# Shaping a minibinder against cytidine deaminase

Our target is a cytidine deaminase from the Microgenomates group, a member of the enzyme family that converts cytidine to uridine.

Target sequence: MHESIQLTIDFEKFDSIEELPQDEQLLITSAREAMNNAHSPYSHFTVGAALGMKNGDIVIGSNQENAAYGSTICAERSALVAAGSLGRKEDIRKLAVIGTSKDFQTSAPVTPCGACRQVIKEYEDLSGEPLVILITGETGPIHRFVGIESLLPFAFGPKDLNK

We start from this helical minibinder: SQAMLEMLEEDLDELYEQVQRIPDPEIRERLEKMYKEGFRLGFIAQYMGDPEQKRQLIRELREAVAELREALAAARAQ

A model of the two together, with the target as the first chain:
């Protein structure tokens, strides 16, 4: 028996930052500013990230590459582990990721890095509600998702392992 | 596809160590350029949202890893 399953991913597209709530506008500008501190001499792809905390605080991250590939830390992971080190891992509500590369087509979405989707899932589960996820490039539209599963419906999390 | 990418990234880590042990600086520099191309492909593939473009980057990475592995073998036979 063959069974065909179709999955739909719902997201919102905004043509400009001004169409977003002001706290989300601030997240995007904070993530963009965080790119200034990135270290990307190997990929030449710069990523900034910003976490919107429950109380309105912002925790930033940027990609920190190492010549040894496996020692590289992506922007969203650096922000997430910083929030964890601050004792704030249950307070994360929103994530903005901005990548700058002229190699990506503006119509193709940049997404949180695949390795970091499971890391994001961990912190989403600890926070207890779906994250608002904002993704944009240096130019082009802003894509807004709710919940990491809207980007990766088959992600594994602590609940899947601890049943 | 994500599982293949992660396997290729582990290969990059292994190959990095082997490249650094090559004593001839001209040969090592050439191998480092090959390694850096693999690095770039793997990192960009992680952020690629378009599934077809991601699969293409992973295919290119697999080829880059294979070529680097062959070049390392040739360099060590010297």
């Amino acid at each position: 028996m063959h069974e065909s399953i179709q999955l739909t991913i719902d997201f919102e597209k905004f043509d400009s930052i001004e169409e977003l709530p002001q706290d989300e506008q601030l997240l995007i500008t904070s993530a963009r500013e965080a790119m200034n501190n990135a270290h990307s001499p190997y990929s030449h792809f710069t990523v900034g990230a910003a976490l919107g905390m429950k109380n309105g605080d912002i925790v930033i991250g940027s990609n920190q590459e190492n010549a040894a590939y496996g020692s590289t830390i992506c922007a969203e992971r650096s922000a997430l582990v910083a929030a964890g080190s601050l004792g704030r891992k249950e307070d994360i509500r929103k994530l903005a990721v901005i990548g700058t590369s002229k190699d990506f087509q503006t119509s193709a979405p940049v997404t949180p890095c695949g390795a970091c989707r499971q890391v994001i899932k961990e912190y989403e589960d600890l926070s207890g509600e779906p994250l608002v996820i904002l993704i944009t490039g240096e130019t082009g539209p802003i894509h807004r998702f709710v919940g990491i599963e809207s980007l990766l419906p088959f992600a594994f999390g602590p609940k899947d392992l601890n049943k | 596809s994500q599982a293949m990418l992660e396997m290729l990234e582990e290969d990059l880590d292994e190959l990095y160590e082997q490249v650094q042990r090559i004593p001839d600086p001209e040969i090592r520099e050439r191998l480092e350029k090959m390694y850096k191309e693999g690095f770039r492909l793997g990192f960009i593939a992680q952020y690629m949202g378009d599934p077809e473009q991601k699969r293409q980057l992973i295919r290119e990475l697999r080829e880059a890893v294979a070529e680097l592995r062959e070049a390392l073998a040739a360099a060590r036979a010297q």

The site is mostly loops, with some helix and strand. It takes in the target's Y42 to F45, a stretch around Y69, and a run from F104 to A115. Every structure and effect on binding you will meet comes from computation, not experiment. We compare each variant with the best design so far, which we call the reference.

## 1. Y16V

The Y16V variant's predicted affinity for the target decreases. In the binder's first helix, tyrosine lies against the target's A67 and A68, while valine reaches only A68. The binder's M48 picks up the target's A108, apparently without making up the loss.

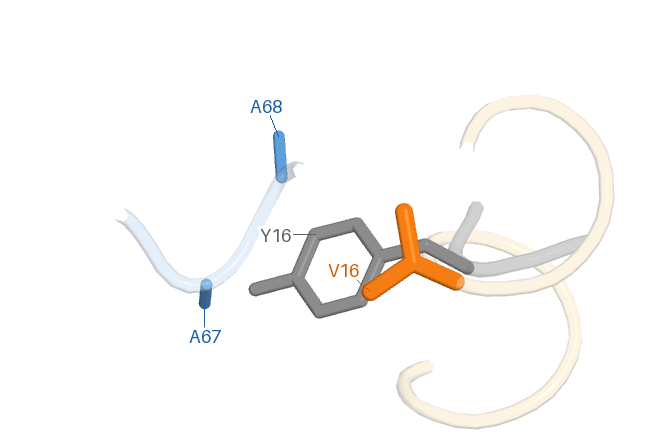
Y16V beside the target's A67 and A68, with the old side chain gray, the new one orange and target residues blue. Here and below, any dashes link polar atoms that lie close in one sampled model; the text follows the consensus of the predictions, so the two can differ.

## 2. F39V

For F39V, the computed effect on binding is unfavorable. This second-helix phenylalanine spans the target's Y42, S43, E65 and Y69, and valine keeps only Y69. The binder's nearby F43 also trades contacts, losing its backbone hydrogen bond to Y69. Valine is probably too small for this space.

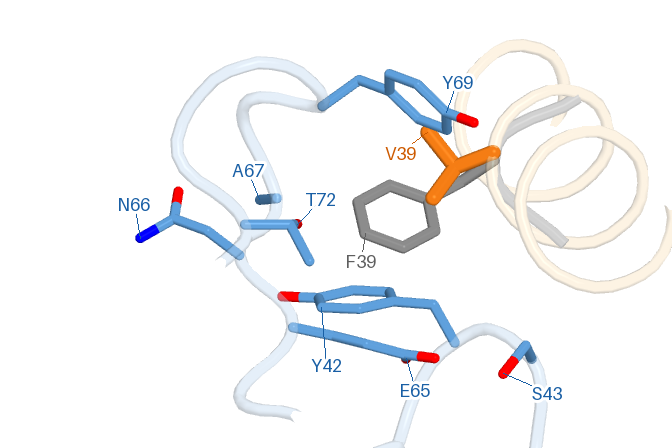
F39V with the target's Y42, S43, E65 and Y69.

## 3. Y16I

Now consider Y16I: predicted binding worsens. Isoleucine merely grazes the target's A67 and loses A68. With two branched aliphatic residues falling short, we can infer that covering both alanines takes the reach of something like tyrosine's ring.

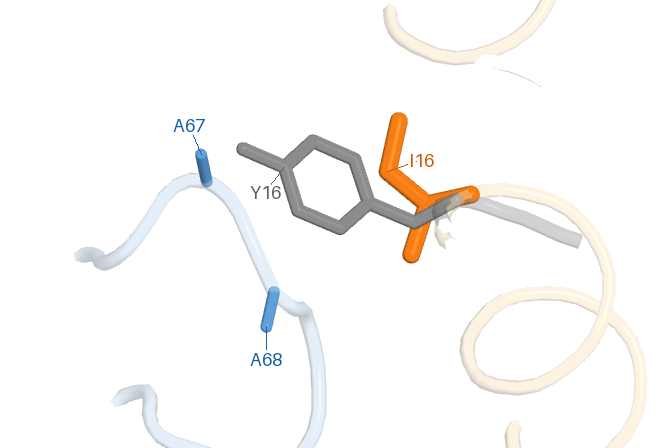
Y16I next to the target's A67 and A68.

## 4. F43R

Carrying F43R, the modelled complex appears about as stable as the reference. In the second helix, arginine gives up the target's F45, N63 and T72, but keeps S43 and the backbone hydrogen bond to Y69. Its long side chain also rests against Y69, which may compensate. We keep phenylalanine.

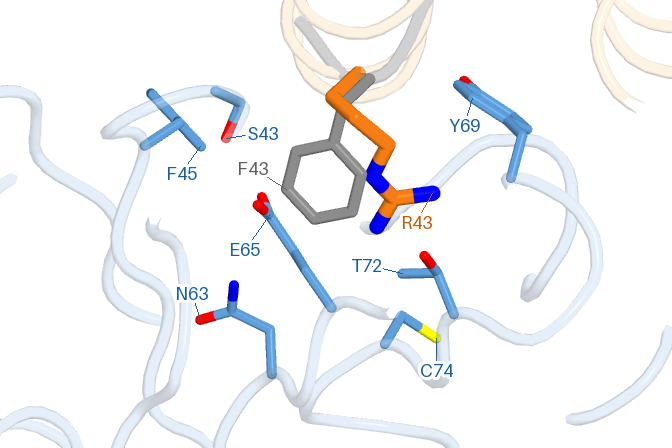
F43R among the target's S43, F45, N63, Y69 and T72.

## 5. Q53N

With Q53N, the binder's predicted interaction roughly matches that of the reference. This third-helix glutamine only brushes the target's Q105 and A108, and the shorter asparagine makes no lasting contact. There seems little to lose here, and the reference stands.

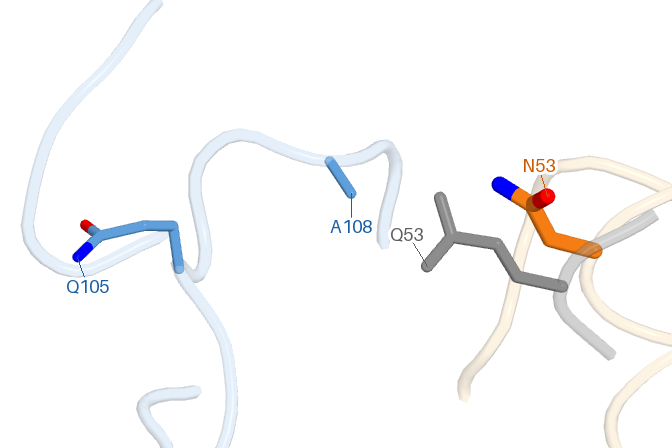
Q53N near the target's Q105 and A108.

## 6. Y47L

The Y47L variant's computed affinity falls. At the end of the second helix, tyrosine nestles among the target's F45, V47, E76, P112 and C113, hydrogen-bonding to E76 and, backbone to backbone, to T111. Leucine retains only F45. The pocket likely needs a long ring with a polar tip.

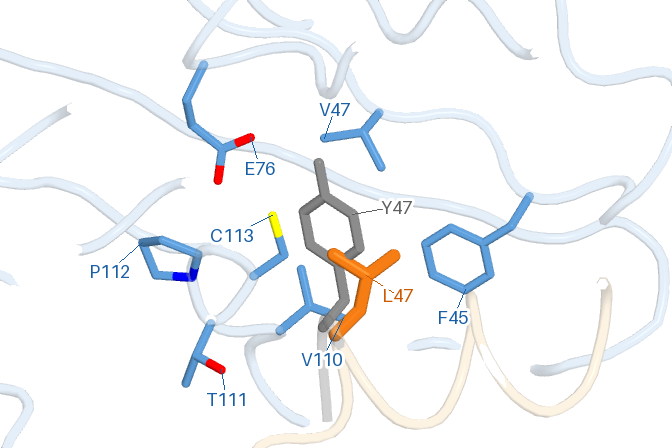
Y47L with the target's F45, V47, E76 and V110 to C113.

## 7. Q46S

The predicted effect of Q46S is favorable, and this becomes our reference. Yet look at what goes: glutamine hydrogen-bonds to the target backbone at G114 and A115, whereas serine only skims T111 to G114. Next door, the binder's Y47 gains the target's C74 and V110, so a smaller neighbor may let it settle better.

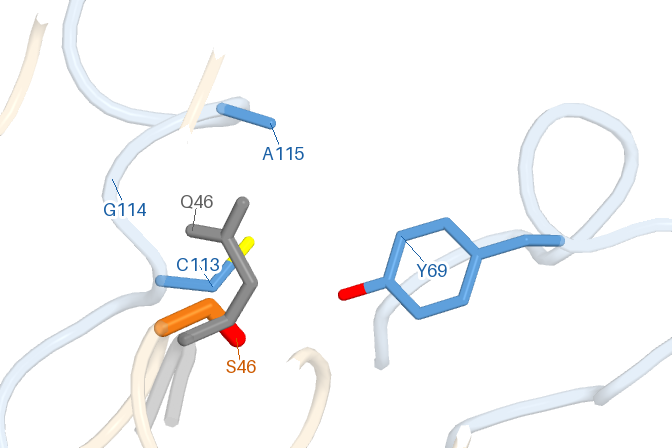
Q46S beside the target's Y69, C113, G114 and A115.

## 8. Y35V, Y47K, M48S and G49K

Take Y35V, Y47K, M48S and G49K together: predicted binding worsens sharply. The model cannot place this binder reliably, so we know only the old contacts. Y35 hydrogen-bonds to the target backbone at A67 and Y69, Y47 fills its pocket, and the loop residues M48 and G49 meet the target's F104 and P109. Losing Y47 is a plausible cause, but we cannot separate the substitutions.

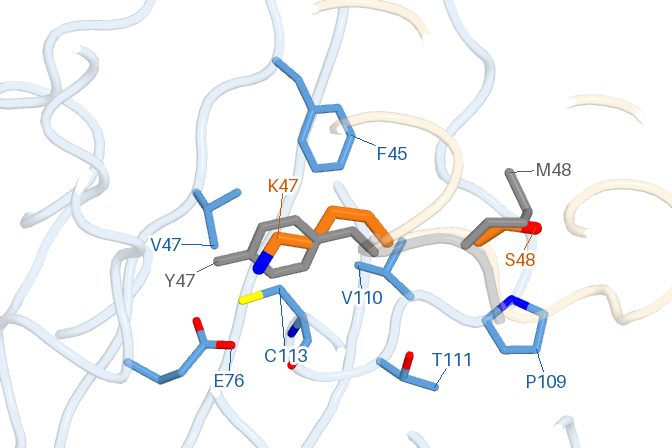
Y47K and M48S, with the variant laid onto the earlier design's pose, near the target's F45, E76, P109 and C113.

## 9. A3R, D13N, P23K and M48I

Carrying A3R, D13N, P23K and M48I, the complex is predicted to be about as stable as the reference. Binder positions 3 and 23 have no persistent target contact either way. In the first helix, N13 keeps the hydrogen bond to the target's G70 backbone but loses the one to Y69, while I48 touches F104 as methionine does. None is carried forward.

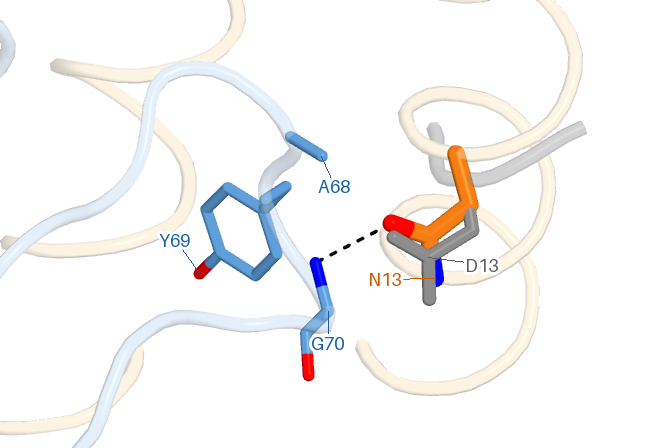
D13N beside the target's A68, Y69 and G70.

## 10. G42A

With G42A, the binder forms a stronger predicted interaction, and we adopt it. The backbone hydrogen bond to the target's Y69 survives, and now both the added methyl group and the binder's F43 lean on that tyrosine. Alanine also suits a helix better than glycine, which may help.

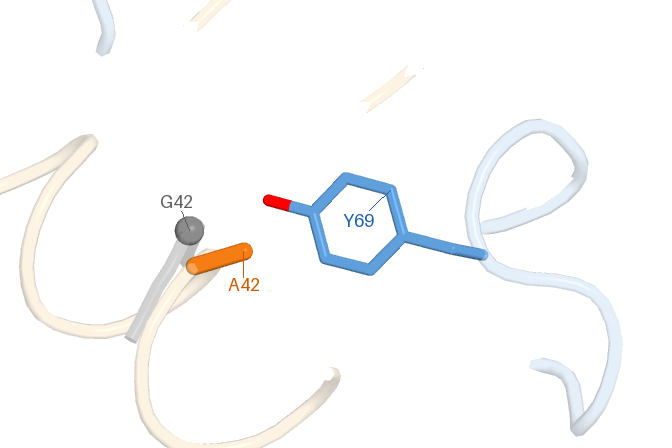
G42A against the target's Y69.

## 11. R40Q

The R40Q variant's predicted affinity is essentially maintained. In the reference, this second-helix arginine touches the target's S43 and forms a salt bridge with D103. Glutamine hydrogen-bonds to D103 and the S43 backbone instead, so the charge seems dispensable. Arginine stays.

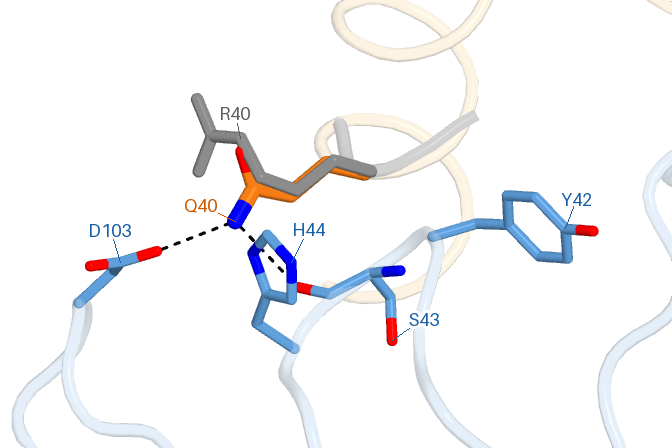
R40Q with the target's Y42, S43, H44 and D103.

## 12. A3P, E9Q, K36F and M48I

For A3P, E9Q, K36F and M48I together, the computed effect is favorable, and all four enter the reference. In the first helix, P3 stays off the target and Q9 preserves glutamate's hydrogen bond to the target's Y69. In the second, F36 adds the target's A67 to lysine's contact with Y42, while the loop's I48 adds T106 to F104. The binder's Y47 loses C74. Broader nonpolar contact could explain the gain, but no single substitution can take the credit.

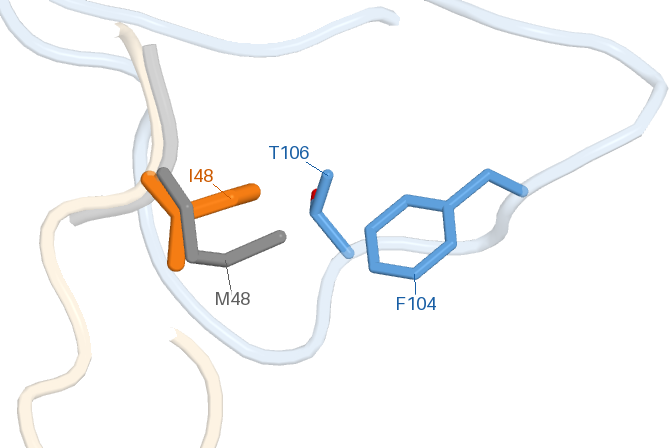
M48I beside the target's F104 and T106.

## 13. Q2Y

Turn to Q2Y: predicted binding holds about level. Near the binder's N-terminus, glutamine scarcely reaches the target's G114 and A115, and tyrosine finds no stable partner. The position looks peripheral, and we leave it alone.

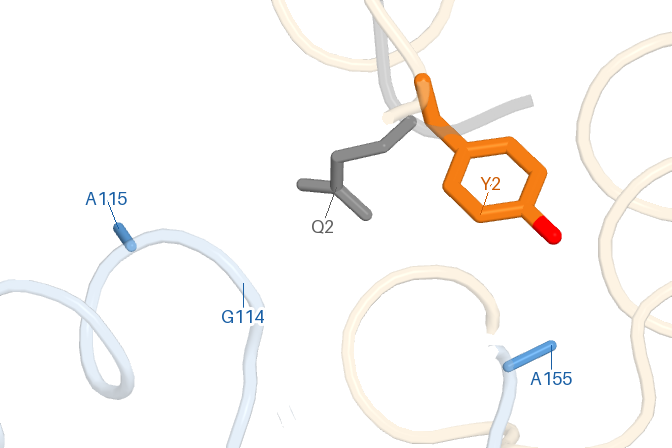
Q2Y near the target's G114, A115 and A155.

## 14. F39Y

Carrying F39Y, the modelled complex appears less stable than the reference. Tyrosine gains hydrogen bonds to the target's T72 and N66 backbone, but loses contact with E65, and the binder's F43 loses T72. Perhaps the hydroxyl crowds a space that phenylalanine already fits.

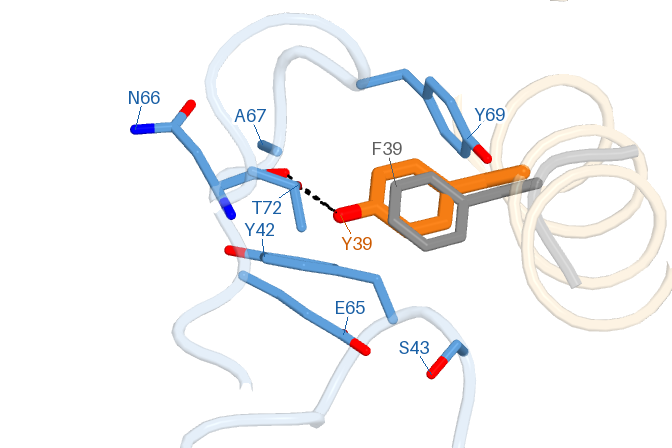
F39Y among the target's E65, N66, Y69 and T72.

## 15. S46F

With S46F, the predicted interaction is weaker than that of the reference. Where serine sits lightly, the ring presses on the target's C74, C113 and C116. Meanwhile, the binder's A42 and F43 lose their backbone hydrogen bonds to Y69, and Y47 loses P112. Bulk here probably disturbs the neighbors' fit.

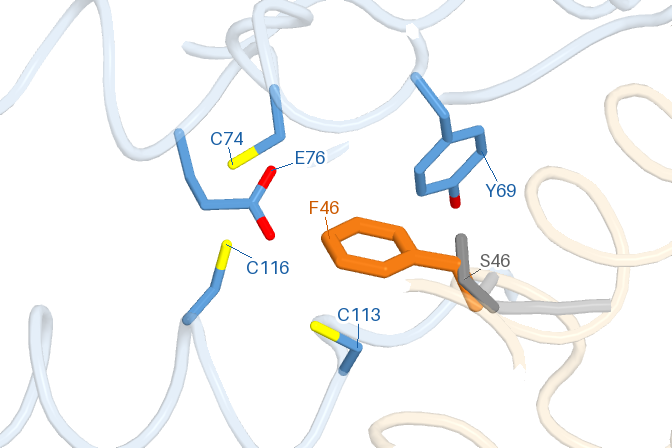
S46F with the target's Y69, C74, C113 and C116.

## What this target wants

Our best design carries A3P, E9Q, K36F, G42A, Q46S and M48I, and is predicted to bind far better than the start.

Final sequence: SQPMLEMLQEDLDELYEQVQRIPDPEIRERLEKMYFEGFRLAFIASYIGDPEQKRQLIRELREAVAELREALAAARAQ

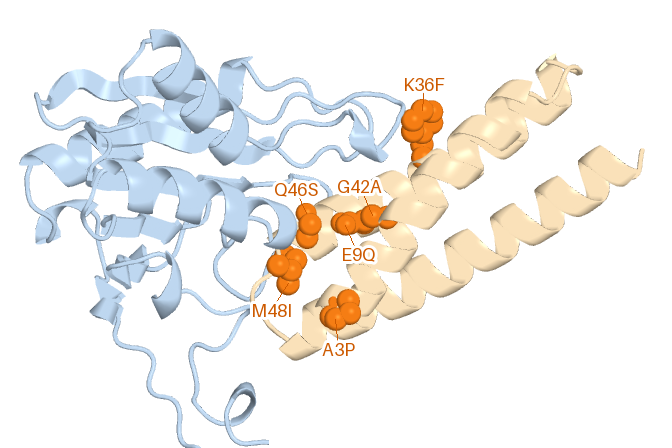
The final complex, with the target pale blue, the binder pale orange and side chains that differ from the start as orange spheres.

The predictions favor a binder that surrounds the target's Y69, using Q9, L12, D13, Y35, F39, A42 and F43, and that anchors Y47 in the pocket by the target's E76. They favor tyrosine at binder positions 16 and 47, phenylalanine at 39, alanine over glycine at 42, and a small residue such as serine at 46. The nonpolar F36 and I48 fit well, though their support comes only as part of a group. Positions 2, 40, 43 and 53 tolerate the substitutions tried.

They argue against shrinking the rings at 16, 39 or 47, adding a hydroxyl at 39, or putting bulk at 46. Extra hydrogen bonds do not guarantee better predicted binding here, so always ask what a substitution does to its neighbors.